# Mutating a minibinder against a histidine sensor kinase

The target is a two-component regulator histidine sensor kinase from Caballeronia, possibly a single domain of it.

Target sequence: MMFLFVEDDENVAAAFAELAASLGHRADIARTGGEALQMAGQTRYDTVFMDIGLPDMDGRKLCEYIRCAGASNDACIVAVTGNQDFDAATSVQFDGCLRKPVTASQLTGTIDRC

Starting binder: SNNMEAATKKRMLRKLQVIVYGLELGIILTEIAEREAIEKGTGSELVEELREIKAELEKGKELAREAYAIVDAA

All structures and binding effects here are computed predictions, not experimental measurements.

## 1. Y68I and D72G

Both mutations lie in binder helix 2, where Y68 packs against target K100 and P101 and D72 grazes target N83. In prediction, the variant looks like a far worse binder than the starting design, which remains the incumbent. It has no reliable bound pose. Losing the ring or loosening the helix with glycine could be responsible, but the effects cannot be separated.

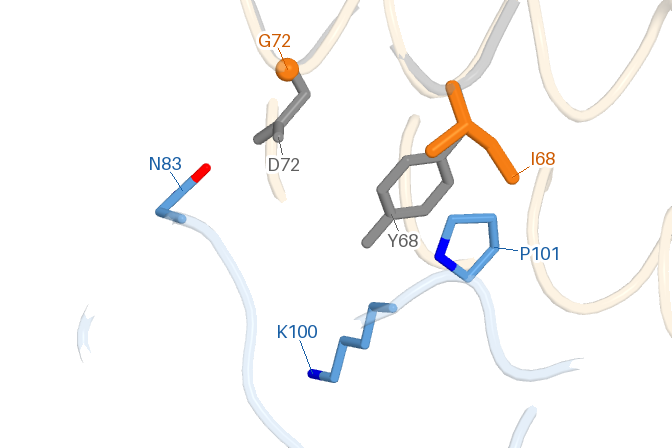
Y68I and D72G laid onto the earlier design's pose, with old side chains gray, new ones orange, and target N83, K100 and P101 blue. Throughout, dashed lines are the polar contacts of just the one model drawn; the text counts only contacts that most of the models share.

## 2. I32K

I32, in binder helix 1, has no steady contact with the target. I32K is predicted to give a better binder and becomes the incumbent. The lysine has no steady partner in this structure either, so the contacts do not explain the gain.

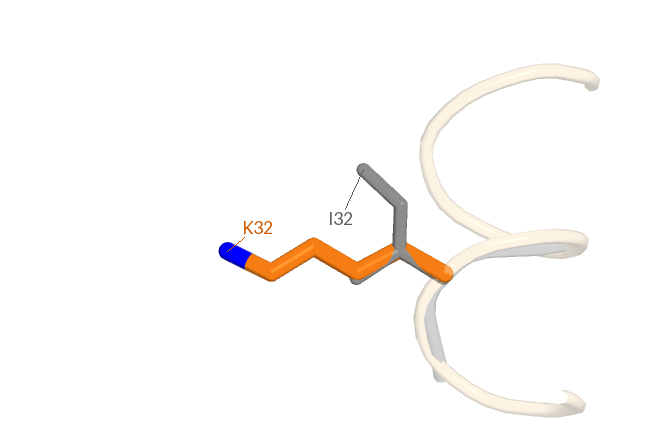
I32K, with no target residue near enough to be drawn.

## 3. A6P and I28T

In binder helix 1, A6 makes no lasting target contact, while I28 rests on target L23. Set against the incumbent, the variant's predicted binding is judged better, and both mutations are carried forward. P6 also lacks a steady contact, and T28 lies against target S22. A smaller, polar side chain may suit that neighbor, although neither mutation can be credited alone.

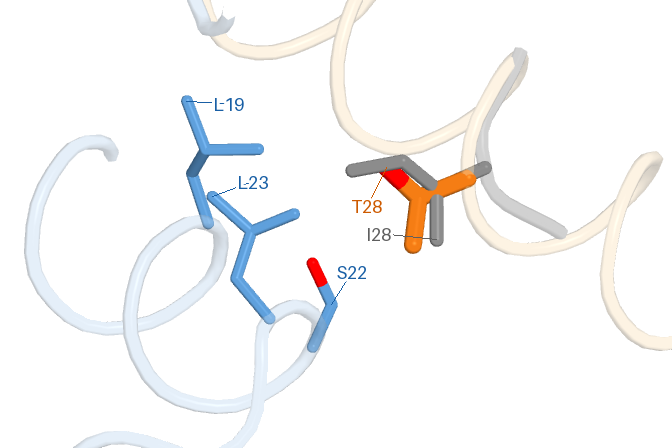
I28T beside target L19, S22 and L23.

## 4. Y21F and Y68H

Y21, in binder helix 1, sits on a hydrophobic patch formed by target A15, F16, L19 and V102. Binder Y68 lies against target K100 and P101. The predicted call is no real difference, and the incumbent stays. Both new rings keep these contacts, and binder Q17 gains one with target V12. The rings seem to matter more than the tyrosine hydroxyls.

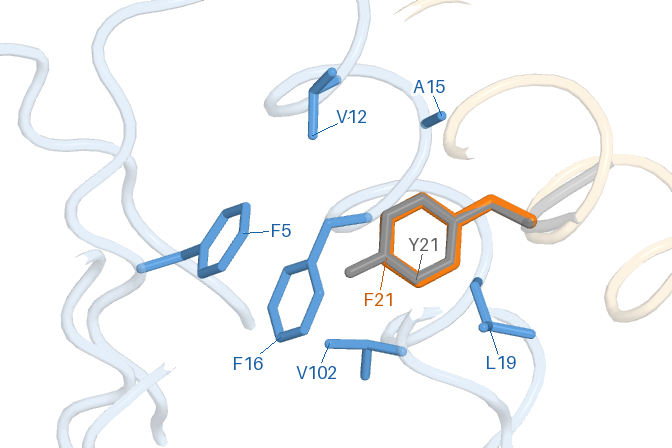
Y21F among target F5, V12, A15, F16, L19 and V102.

## 5. K32A

In the incumbent, which now carries P6 and T28, binder K32 forms a hydrogen bond to the backbone of target S22. As modelled, K32A looks like a far worse binder and is set aside. Alanine makes no steady contact. Its methyl group has neither lysine's reach nor its hydrogen bond donor, which probably accounts for the loss.

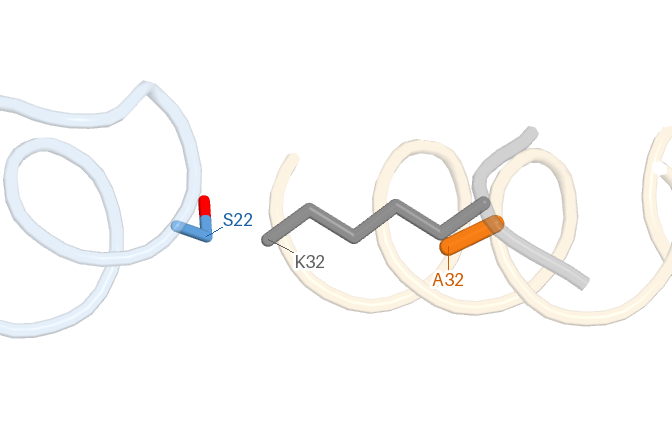
K32A beside target S22.

## 6. E24A and L25N

E24, in binder helix 1, packs against target L19, T103 and A104 and forms a hydrogen bond to the A104 backbone. Its neighbor L25 brushes target E18, L19 and S22. Together the mutations are expected to give a much poorer binder than the incumbent, and both are dropped. The variant cannot be placed on the target with confidence. Removal of the hydrogen bond acceptor at position 24 is a plausible cause, though L25N may contribute.

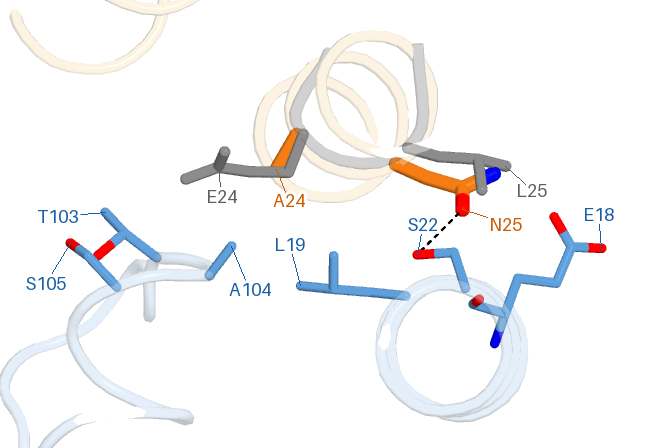
E24A and L25N with target E18, L19, S22, T103, A104 and S105.

## 7. R14P

R14, in binder helix 1, forms salt bridges with target D8 and D9 and packs against target D9 and V12. Compared with the incumbent, R14P is judged far worse in computed binding and is not kept. Proline retains only the packing against D9. Binder Q17 shifts its packing from target V102 to V12, and binder R65 meets target T103. The lost charge pairing is probably costly, and proline, which lacks a backbone NH, may also disturb the helix.

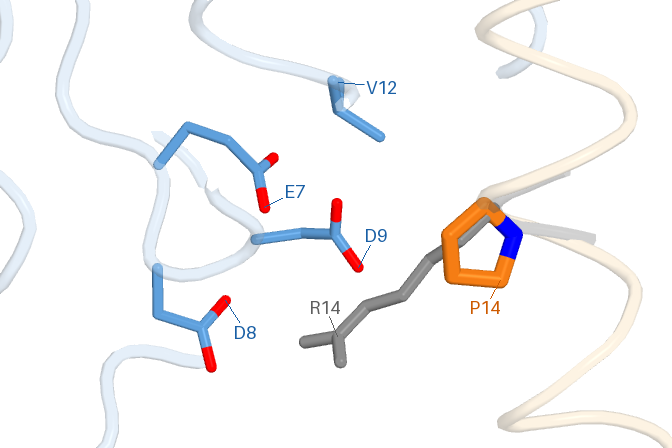
R14P near target E7, D8, D9 and V12.

## 8. E24I

This mutation replaces only binder E24, which touches target L19, T103 and A104 and bonds to the backbone of the last. The predicted call is far worse, so the incumbent stands. No dependable pose emerges. An isoleucine side chain can pack but cannot accept a hydrogen bond, which suggests that hydrophobic contact is no substitute for the polar interaction here. Its branched shape may also fit poorly.

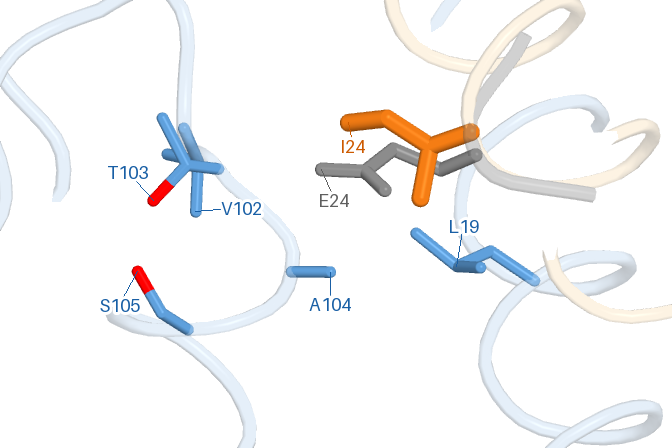
E24I with target L19, V102, T103, A104 and S105.

## 9. D72Q

Binder D72 makes only glancing contact with target N83. In prediction, D72Q looks like neither a better nor a worse binder than the incumbent, and aspartate stays. Glutamine just skims target G82 and N83, so the negative charge appears dispensable at this peripheral position.

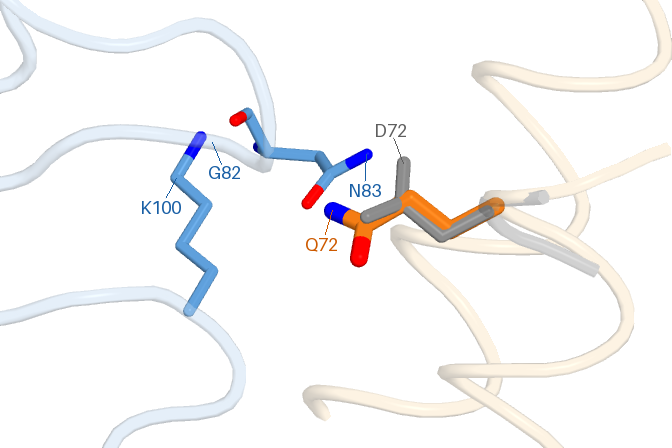
D72Q near target G82, N83 and K100.

## 10. R14K and V20L

Binder R14 pairs with target D8 and D9, while V20, further along helix 1, lightly touches target P101, V102 and T103. The double mutant is predicted to be a poorer binder than the incumbent and is discarded.

K14 forms salt bridges with target E7 and D8 and still packs against D9 and V12. L20 settles on target P101, while binder Q17 loses its packing against target V102. Lysine may be an imperfect replacement for arginine's broad guanidinium group, or leucine may crowd Q17, one helical turn away. This variant cannot distinguish the two.

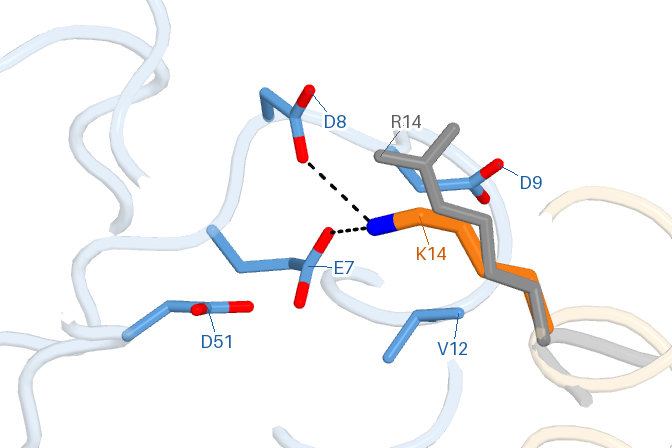
R14K with target E7, D8, D9, V12 and D51.

## 11. Y21L and K32N

Binder Y21 covers target A15, F16, L19 and V102, and binder K32 bonds to the backbone of target S22. Weighed against the incumbent, the variant's modelled binding is judged worse, and neither mutation is kept. L21 reaches only A15 and F16, while N32 grazes S22 without the hydrogen bond. Binder Q17 adds a contact with target V12. Both shorter side chains give up interactions, so either could explain the decline.

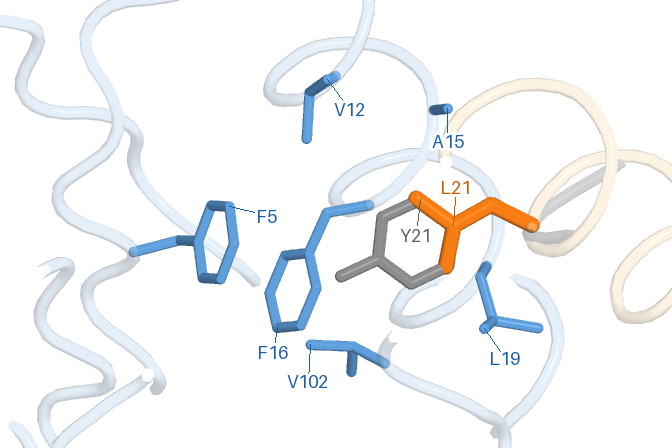
Y21L among target F5, V12, A15, F16, L19 and V102.

## 12. Y68W

This mutation enlarges the binder ring that lies against target K100 and P101. The computed call is about the same binding as the incumbent, so tyrosine stays. Tryptophan keeps both contacts, as histidine does in variant 4. The position seems to need a flat face to lay against proline and the hydrocarbon part of lysine, with little preference for ring size.

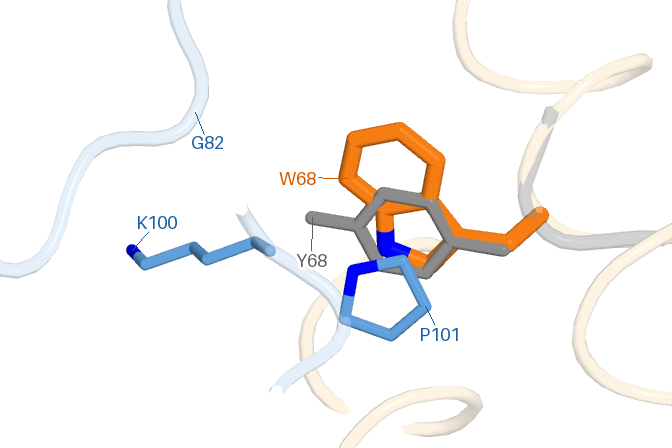
Y68W beside target G82, K100 and P101.

## 13. Y21A

Y21A removes the binder ring that spans target A15, F16, L19 and V102. The modelled variant looks like a far worse binder than the incumbent and is dropped. Alanine touches only A15, and new contacts from binder Q17 to target V12 and F16 do not compensate. Taken with the phenylalanine and leucine variants, this suggests that position 21 must cover the whole hydrophobic patch.

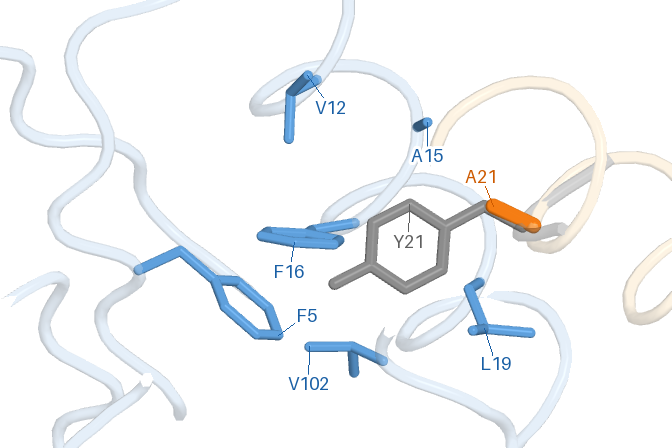
Y21A among target F5, V12, A15, F16, L19 and V102.

## 14. Q17S

Q17, in binder helix 1, packs against target P101 and V102 and forms a hydrogen bond to the V102 backbone. Q17S is expected to give a much poorer binder, leaving the incumbent in place. Serine loses these interactions and touches target V12 instead, while binder R65 picks up target T103. Although polar, serine is probably too short to reach the backbone that glutamine engages.

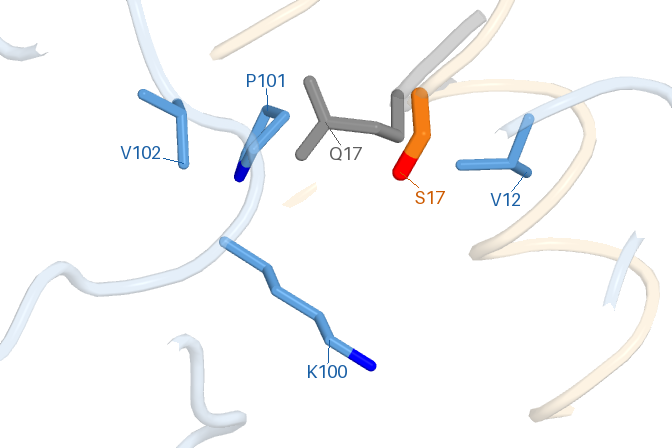
Q17S with target V12, K100, P101 and V102.

## 15. E24D

E24D removes one methylene from the binder side chain that contacts target L19, T103 and A104. Against the incumbent, its predicted binding is judged better, and it becomes the new incumbent. Aspartate gives up T103 but keeps the packing against L19 and A104 and the hydrogen bond to the A104 backbone. The contacts alone do not explain the gain. Perhaps the shorter side chain loses less conformational freedom in making the same bond.

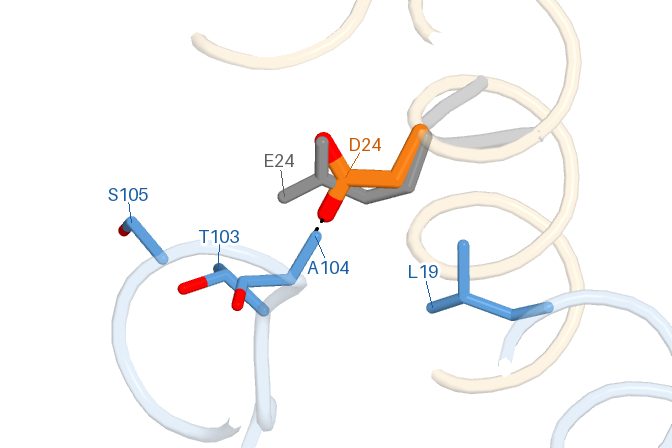
E24D with target L19, T103, A104 and S105.

## 16. V20Y

Binder V20 only brushes target P101, V102 and T103, and the mutation puts an aromatic ring in its place. The predicted call is far worse than the incumbent, so valine stays. With no trustworthy pose, there are no new contacts to interpret. One possibility is that tyrosine is too bulky to fit beside this target loop: light contact need not mean spare room.

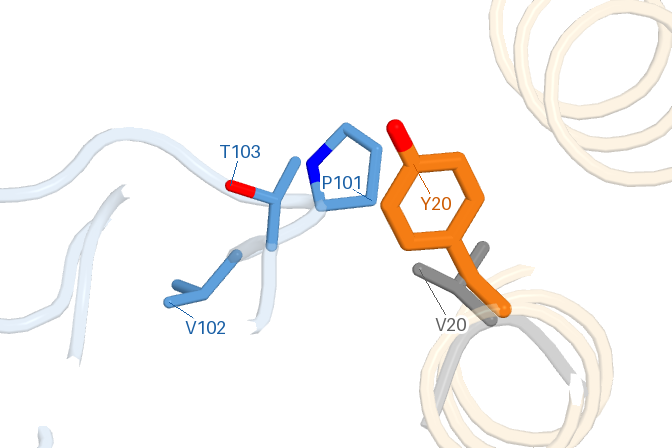
V20Y beside target P101, V102 and T103.

## 17. Q17I

Q17I replaces the binder glutamine that rests on target P101 and V102 and bonds to the V102 backbone. In prediction, the variant looks like a far worse binder, and the incumbent is retained. Its position on the target is uncertain. Isoleucine has no side chain hydrogen bonding group, so this result and Q17S together suggest a need for both reach and polarity.

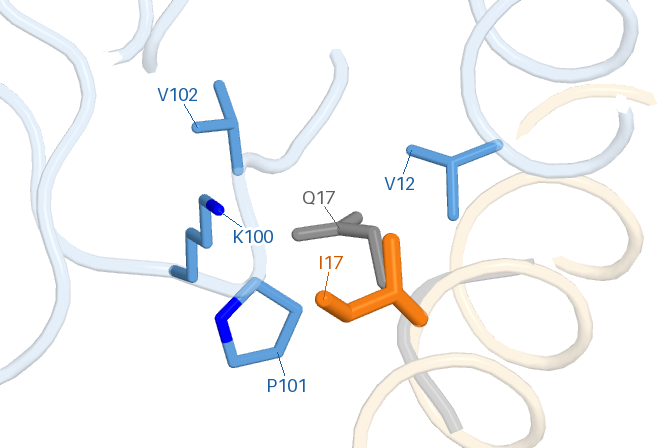
Q17I with target V12, K100, P101 and V102.

## What the target wants from a binder

The best design is variant 15, which carries A6P, E24D, I28T and I32K. It has a confidently modelled interface and is predicted to bind far better than the start.

Final binder: SNNMEPATKKRMLRKLQVIVYGLDLGITLTEKAEREAIEKGTGSELVEELREIKAELEKGKELAREAYAIVDAA

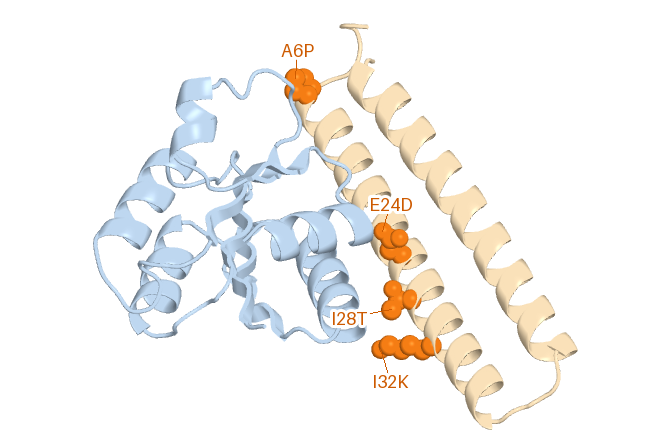
The final complex, with the target pale blue, the binder pale orange, and side chains that differ from the start as orange spheres.

The predictions favor an interface carried mainly by binder helix 1. At its center, position 21 needs an aromatic ring across target A15, F16, L19 and V102. Polar anchors flank it: glutamine at 17 bonds to the backbone of target V102, and a carboxylate at 24, preferably aspartate, bonds to that of target A104. Toward the ends, arginine at 14 pairs with target D8 and D9, and lysine at 32 reaches the backbone of target S22.

On binder helix 2, position 68 accepts several aromatic rings against target K100 and P101, and position 72 tolerates glutamine. Binder T28 rests on target S22 and L25 on target E18, but neither position is varied alone. Binder V18, against target N11, V12 and A15, is untested.

The predictions disfavor proline at 14, serine or isoleucine at 17, tyrosine at 20, alanine at 21 or 32, and a nonpolar side chain at 24. In general, they favor keeping the hydrophobic patch covered and the hydrogen bonds to the target's backbone intact.